Scientist: The target is an ArsR/SmtB family transcription factor from Actinomycetes, possibly just one domain of it. The binder is an antibody Fv, with each chain, HC and LC, numbered sequentially.

Target sequence: MARLLGPGRARVLAEVRTPATSSQLAVALDLSLGTVSAHLATLRQAGVVTRQRTGRSVYYERTPLGDELVGLITGAVGSPVRR

Starting design: VH: QVQLKESGPGLVAPSQSLSITCTVSGFSLADNVINWVRQPPGKGLEWLGMIIFGGAKSYNSALKSRLSISKDNSKSQVFLKMNSLHTDDTARYYCARAENGAMKYWGQGTTLTVSS VL: DIQMTQSPASLSASVGETVTITCRASGNIGIYLAWYQQKQGKSPQLLVYYADDLADGVPSRFSGSGSGTQYSLKINSLQPEDFGSYYCQHYYSLEQTFGGGTKLEIK

This is the structural model for those sequences.
Amino acid sequence: MARLLGPGRARVLAEVRTPATSSQLAVALDLSLGTVSAHLATLRQAGVVTRQRTGRSVYYERTPLGDELVGLITGAVGSPVRR
Amino acid sequence: QVQLKESGPGLVAPSQSLSITCTVSGFSLADNVINWVRQPPGKGLEWLGMIIFGGAKSYNSALKSRLSISKDNSKSQVFLKMNSLHTDDTARYYCARAENGAMKYWGQGTTLTVSS
Amino acid sequence: DIQMTQSPASLSASVGETVTITCRASGNIGIYLAWYQQKQGKSPQLLVYYADDLADGVPSRFSGSGSGTQYSLKINSLQPEDFGSYYCQHYYSLEQTFGGGTKLEIK
Repeated sequence: MARLLGPGRARVLAEVRTPATSSQLAVALDLSLGTVSAHLATLRQAGVVTRQRTGRSVYYERTPLGDELVGLITGAVGSPVRR
Repeated sequence: QVQLKESGPGLVAPSQSLSITCTVSGFSLADNVINWVRQPPGKGLEWLGMIIFGGAKSYNSALKSRLSISKDNSKSQVFLKMNSLHTDDTARYYCARAENGAMKYWGQGTTLTVSS
Repeated sequence: DIQMTQSPASLSASVGETVTITCRASGNIGIYLAWYQQKQGKSPQLLVYYADDLADGVPSRFSGSGSGTQYSLKINSLQPEDFGSYYCQHYYSLEQTFGGGTKLEIK
């Protein structure tokens, strides 16, 4: 995964399997907020991450396409998850 | 200022190979997803495949044995190759950039005619 | 893979009418559905993404709805420039598919 996406982007993509804010991701991954935000923007444009506003917070999570991409890169294709 | 432009051979004989180039500008190809779509004359749109950042690819399963998508990030070019052409492959070929997963930015397309 | 069944295949309507085009997925695609307009001789243009979000610059007379397997594109107060073809497309998974299209003729 890291070789295809880059280490920072791969770590963000793995971490957003569970919904998280950009601040939570920055803390969890020991990355600057700016770096996390740049990775999230790239992942959202591709459609592999989406964001949702819940109250005053913006949460990010993987889309079903994102889950399949992770499976493809790691040599395993998981079943799509719907919500 | 986001732009995509397809270029290809125009006319190709059956059984030959096709190579179409999508040249992009106004964005980094390394950070974006490019789709290939075709449209036979008078018919609907058919998704062919996509190349995702990092070089991962997905193809239309009905066509995947004949398709190859690649890119050169430094030249801002994406390539569609199709082998073993049939007259049914006559179509307008488009490249398109995803935004929020949907195809927001489209090239003007290039026409391929497969004829003897 | 997931098939998209679009109906009707063709539709005639008068200026000022409201029309609805439908799209059915063979499996659950959630909100991951887009609508495109294609005018004669032009490239497709994105109208709607995430099932009901209007793309920038799209007139408010267009609206998308639906989730799961059933989706609709509604055009209120049909205008002459709305003539053309309309396509749905899912992006729920790595293999993506378009519906068969709807040709909208004015009058």

What is the site like?

Colleague: It is mostly helical, with nonpolar side chains beside charged ones. All structures and binding effects here are model predictions, and experiments might disagree. The HC loops meet target Arg9, Leu69 and the stretch from Thr42 to Ala46. The LC loops cover target Thr63, Pro64, Leu65 and Glu68.

Scientist: What happens with HC glutamate 99 to isoleucine plus asparagine 100 to threonine, in CDR-H3?

Colleague: The variant underperforms the starting design in silico. Ile99 packs against target Gln45, which the glutamate only grazes. Thr100 keeps the backbone hydrogen bond with Gln45 but lacks the asparagine's bond to target Arg44. HC Gly101 also loses its backbone bond with Gln45. These losses may outweigh the packing and a new backbone bond between HC Gly54 and target Leu4.

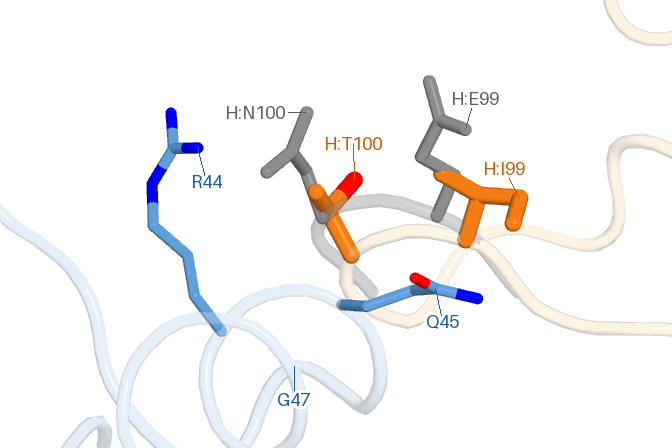
HC glutamate 99 to isoleucine and asparagine 100 to threonine near target Arg44, Gln45 and Gly47, with old side chains gray, new ones orange and target residues blue. Throughout, dashed lines are the polar contacts of just the one model drawn; the text goes by what most predictions agree on, which may be fewer bonds.

Scientist: And LC asparagine 28 to tyrosine with tyrosine 32 to arginine, in CDR-L1?

Colleague: The predicted effect is negative. Tyr28 merely brushes target Arg83. The original Tyr32 rests on target Thr63 and Pro64, while arginine keeps only Thr63. Aromatic rings pack well against proline, so losing that pairing is a plausible cost.

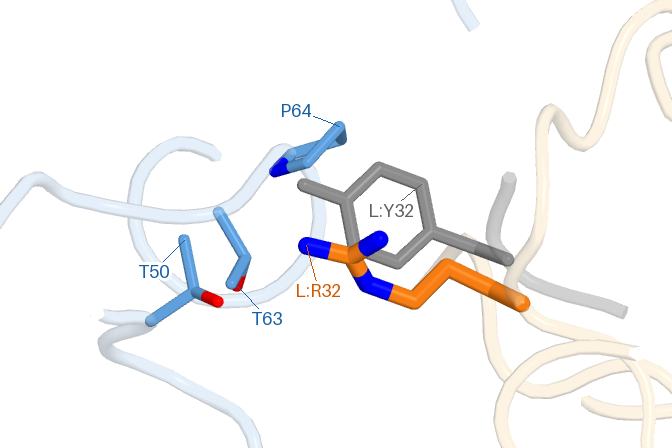
LC tyrosine 32 to arginine, with target Thr50, Thr63 and Pro64.

Scientist: What about HC glycine 54 to serine in CDR-H2, with arginine 97 to leucine in CDR-H3?

Colleague: That scores below the working design, which is still the starting one. Ser54 sits more snugly against target Leu4, while position 97 loses its faint contact with target Gln45. The contacts hardly explain the drop.

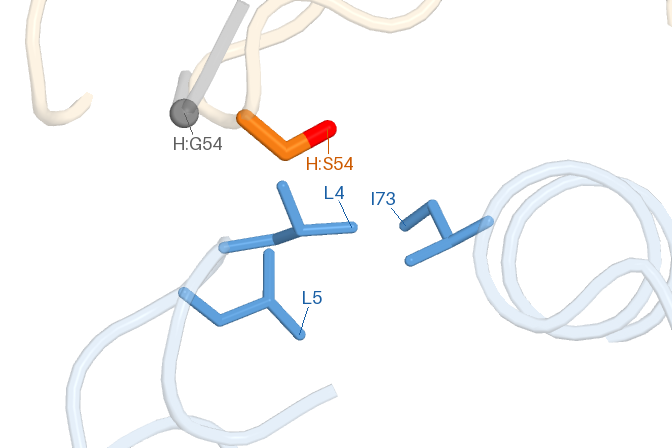
HC glycine 54 to serine, with target Leu4, Leu5 and Ile73.

Scientist: Next, HC valine 33 to threonine in CDR-H1, with asparagine 100 to isoleucine?

Colleague: The pair is predicted to be deleterious. Val33 packs on target Ala46, whereas the more polar threonine scarcely reaches it. Ile100 keeps the backbone bond with target Gln45 and trades the hydrogen bond to Arg44 for packing. Either mutation could be responsible.

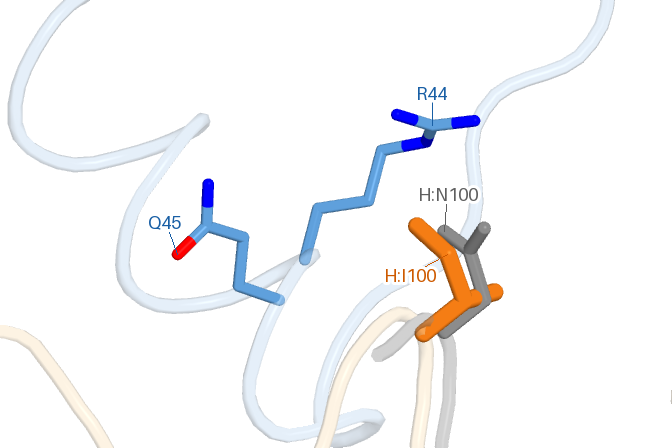
HC asparagine 100 to isoleucine, with target Arg44 and Gln45.

Scientist: How about LC glycine 30 to threonine in CDR-L1, and tyrosine 92 to leucine in CDR-L3?

Colleague: This variant underperforms in silico. Position 30 has no lasting target contact either way. Leu92, like the tyrosine, lies against target Pro64 and shares a backbone hydrogen bond with Leu65, so the contacts leave the result unexplained.

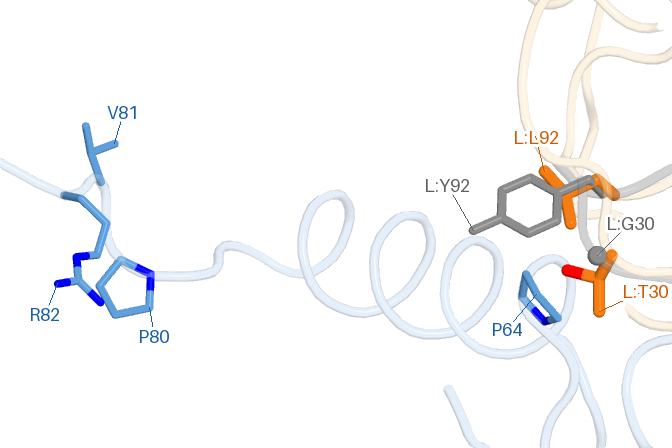
LC glycine 30 to threonine and tyrosine 92 to leucine, with target Pro64, Pro80, Val81 and Arg82.

Scientist: What does HC phenylalanine 53 to valine do alone, in CDR-H2?

Colleague: It is predicted to destabilize the complex. The ring spans target Arg9, Thr42, Leu43 and Ala46. Valine keeps Arg9 and picks up Leu5 but loses the rest, which suggests it is too small to cover this patch.

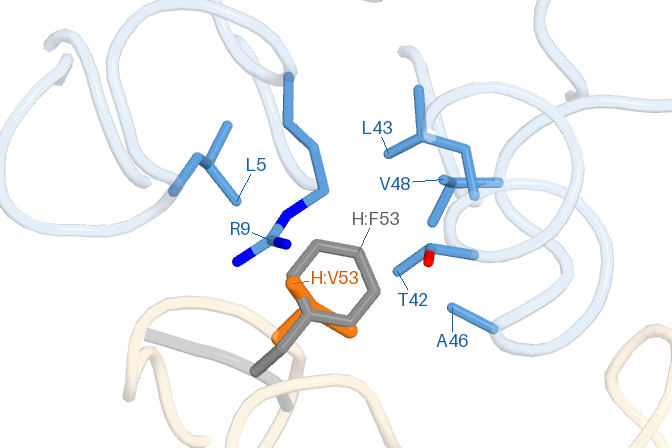
HC phenylalanine 53 to valine, with target Leu5, Arg9, Thr42, Leu43 and Ala46.

Scientist: And HC aspartate 31 to arginine in CDR-H1, with glycine 54 to tryptophan?

Colleague: The predicted effect is negative. Trp54 gains broad packing on target Leu4, Leu5, Leu69 and Ile73, and LC Tyr50 gains a hydrogen bond to target Thr50. But the salt bridge from Asp31 to target Arg9 disappears, and Arg31 only skims target Thr42 and Gln45. Reversing that charge probably hurts, though the tryptophan's own effect is unknown.

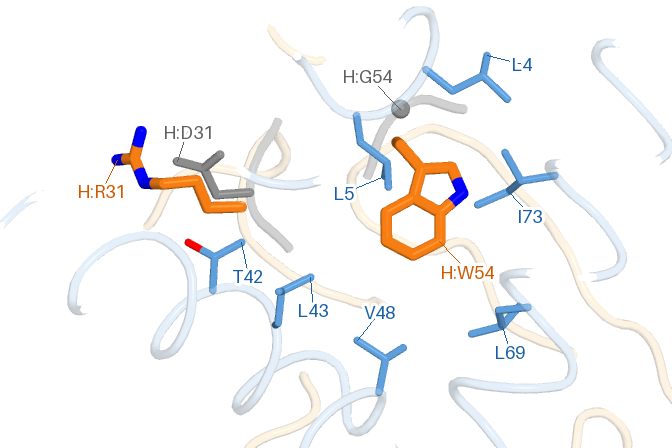
HC aspartate 31 to arginine and glycine 54 to tryptophan, with target Leu4, Leu5, Thr42, Leu69 and Ile73.

Scientist: What of LC serine 93 to arginine with glutamine 96 to leucine, in CDR-L3?

Colleague: It scores below the working design. Arg93 leans on target Glu68, which serine only grazes, but forms no salt bridge despite the opposite charges. Leu96 loses the glutamine's light touch on target Leu65. Neither change clearly accounts for the outcome.

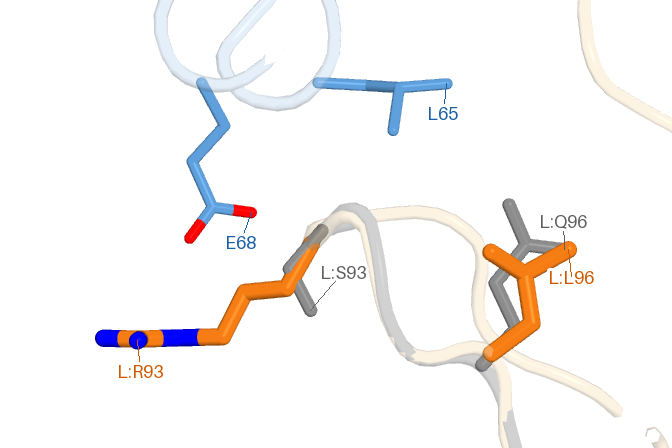
LC serine 93 to arginine and glutamine 96 to leucine, with target Leu65 and Glu68.

Scientist: In the same loop, LC leucine 94 to isoleucine?

Colleague: That is predicted to be deleterious. Both residues pack on target Glu68 and hydrogen-bond to it through their backbone, but only leucine also packs on target Leu65. Isoleucine branches closer to the backbone, so shape seems to matter beyond hydrophobicity.

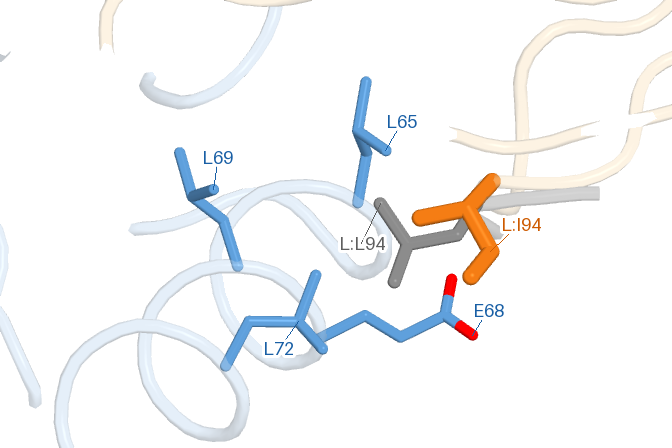
LC leucine 94 to isoleucine, with target Leu65, Glu68, Leu69 and Leu72.

Scientist: How about HC alanine 30 to serine in CDR-H1, with alanine 98 to valine in CDR-H3?

Colleague: This variant outperforms the starting design in silico and becomes the working design. Both alanines make only glancing contact. Ser30 forms a hydrogen bond involving backbone with target Arg9, and the larger Val98 packs on target Ala46. HC Gly54 also gains the backbone bond with target Leu4, but so do some underperforming variants. The closer fit at Arg9 and Ala46 is the likelier reason, though neither mutation can be credited alone.

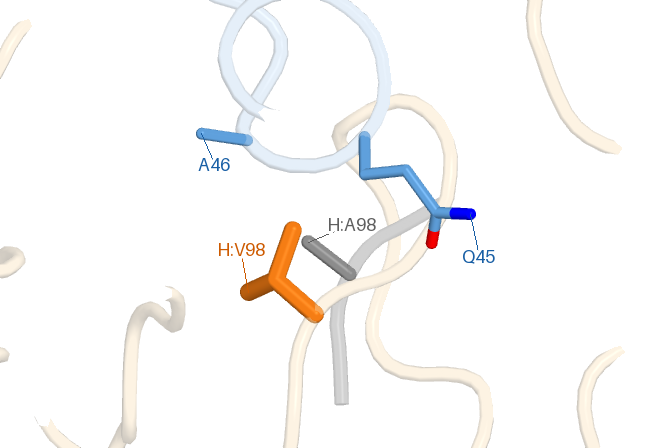
HC alanine 98 to valine, with target Gln45 and Ala46.

Scientist: On that background, HC asparagine 100 to leucine?

Colleague: The mutation is predicted to stabilize the complex, and it carries forward. In this background the asparagine holds only its backbone bond with target Gln45. Leucine keeps that, adds another backbone-mediated bond to Gln45, and packs against both Arg44 and Gln45, whose side chains have nonpolar stems. Its shape may suit them better than threonine's or isoleucine's, but those variants have a different background and accompanying mutations.

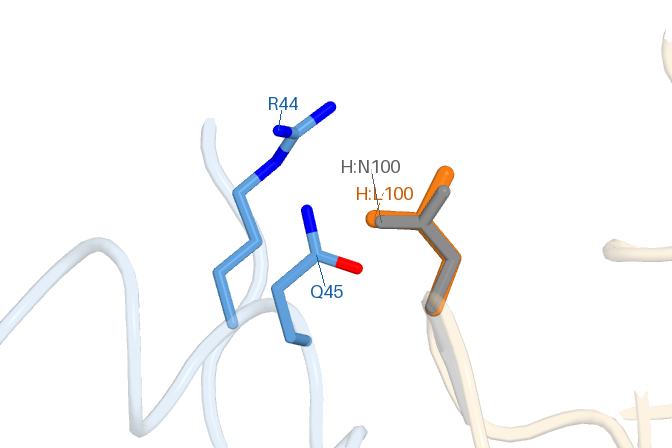
HC asparagine 100 to leucine, with target Arg44 and Gln45.

Scientist: And next door, HC glycine 101 to arginine?

Colleague: It scores far below the working design. Gly101 shares a backbone hydrogen bond with target Gln45, but with arginine the complex has no reliable predicted arrangement. The loop may pass too close to the target to admit a large side chain.

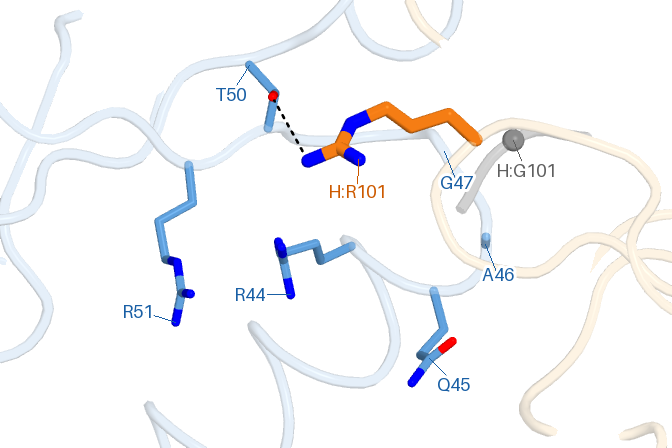
HC glycine 101 to arginine, with target Arg44, Gln45, Ala46 and Gly47.

Scientist: What about HC glycine 101 to glutamine, with LC tyrosine 91 to serine in CDR-L3?

Colleague: The predicted effect is strongly negative. Gln101 touches target Gly47 but loses the backbone bond with Gln45. HC Val98 comes away from target Ala46, and HC Leu100 loses its packing and added bond at Gln45. LC position 91 only brushes target Leu65 either way, so a displaced CDR-H3 seems the likelier cause.

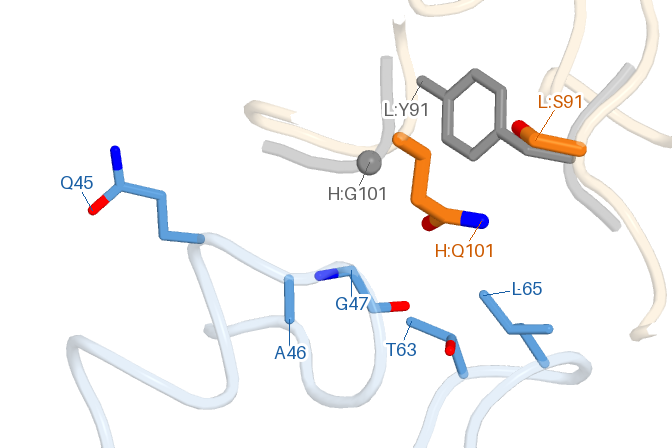
HC glycine 101 to glutamine and LC tyrosine 91 to serine, with target Gln45, Ala46, Gly47 and Leu65.

Scientist: And LC aspartate 52 to serine, in CDR-L2?

Colleague: It is predicted to be neutral, which fits, since neither residue makes steady contact with the target. The working design keeps aspartate.

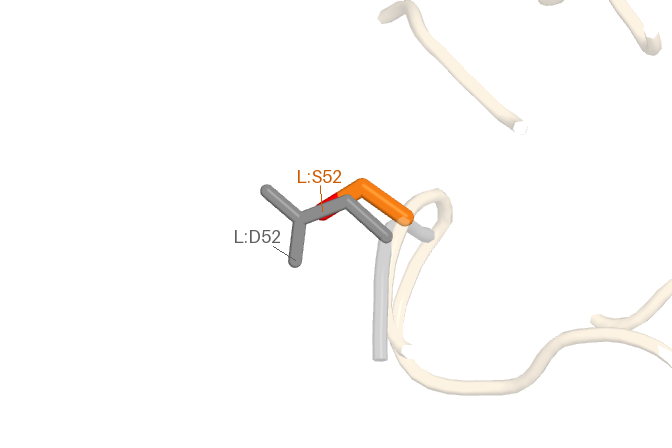
LC aspartate 52 to serine, with no target residue near enough to draw.

Scientist: What happens with HC isoleucine 52 to phenylalanine plus phenylalanine 53 to tyrosine, in CDR-H2?

Colleague: The pair is predicted to be beneficial and joins the working design. Phe52 rests on target Leu69, as isoleucine does. Tyr53 keeps a ring against target Arg9, Thr42, Leu43 and Ala46, but drops a contact with Leu5 that phenylalanine makes in this background. HC Gly54 loses its bond with target Leu4. The larger side chains may fill the space better, but the contacts do not explain the gain.

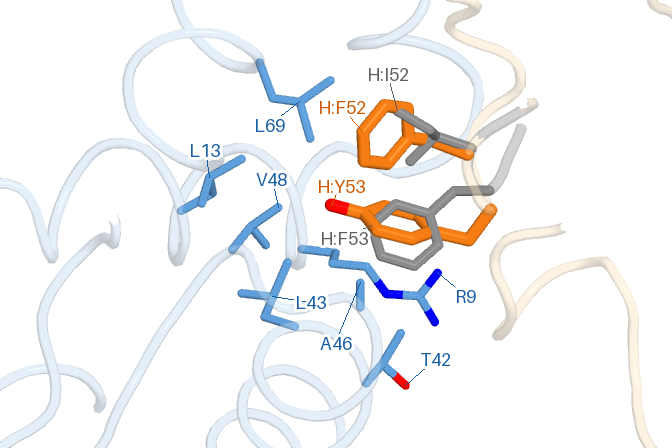
HC isoleucine 52 to phenylalanine and phenylalanine 53 to tyrosine, with target Arg9, Thr42, Leu43, Ala46 and Leu69.

Scientist: And HC glutamate 99 to glycine with glycine 101 to leucine?

Colleague: That underperforms badly in silico and is not kept. In the working design, Glu99 grazes target Gln45 and Gly101 bonds to its backbone. The variant has no dependable placement on the target. Gly99 might loosen the loop, but every variant replacing Gly101 falls steeply, pointing to that position.

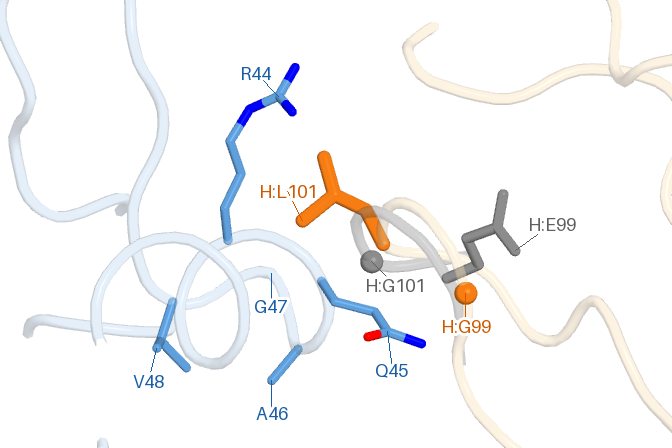
HC glutamate 99 to glycine and glycine 101 to leucine, with target Arg44, Gln45, Ala46 and Gly47.

Scientist: Which design is best overall?

Colleague: The one carrying HC Ser30, Phe52, Tyr53, Val98 and Leu100, with LC unchanged. It scores far above the start, and its interface is predicted with confidence.

Final design: VH: QVQLKESGPGLVAPSQSLSITCTVSGFSLSDNVINWVRQPPGKGLEWLGMIFYGGAKSYNSALKSRLSISKDNSKSQVFLKMNSLHTDDTARYYCARVELGAMKYWGQGTTLTVSS VL: DIQMTQSPASLSASVGETVTITCRASGNIGIYLAWYQQKQGKSPQLLVYYADDLADGVPSRFSGSGSGTQYSLKINSLQPEDFGSYYCQHYYSLEQTFGGGTKLEIK

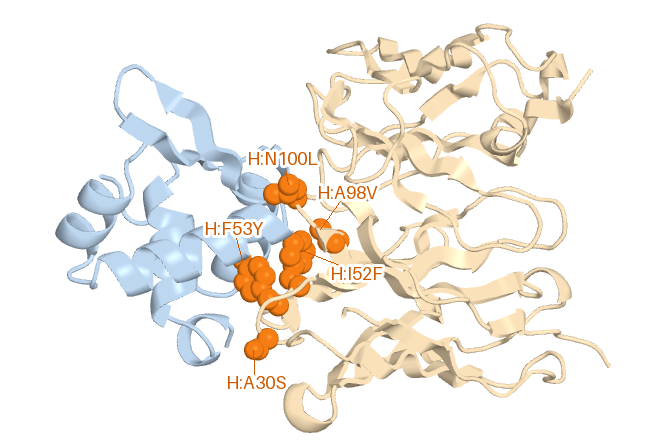
The whole final complex, with the target pale blue, the binder pale orange and side chains that differ from the start as orange spheres.

Scientist: So what does this target want from a binder?

Colleague: The predictions favor a CDR-H3 held close to target Arg44, Gln45 and Ala46, with leucine at HC 100 and glycine at HC 101 bonding through their backbones. Small nonpolar side chains, HC Val33 and Val98, cover Ala46. Target Arg9 pairs with acidic HC Asp31 and hydrogen-bonds with HC Ser30. An aromatic ring at HC 53 spans target Arg9, Thr42, Leu43 and Ala46, while hydrophobic HC Phe52 meets Leu69.

On the LC side, they favor keeping Tyr32 and Tyr92 against target Pro64, and Leu94 against target Leu65, Glu68 and Leu72. Above all, they disfavor replacing HC Gly101. They also argue against shrinking HC 53, putting isoleucine at LC 94 and, less certainly, reversing the charge at HC 31.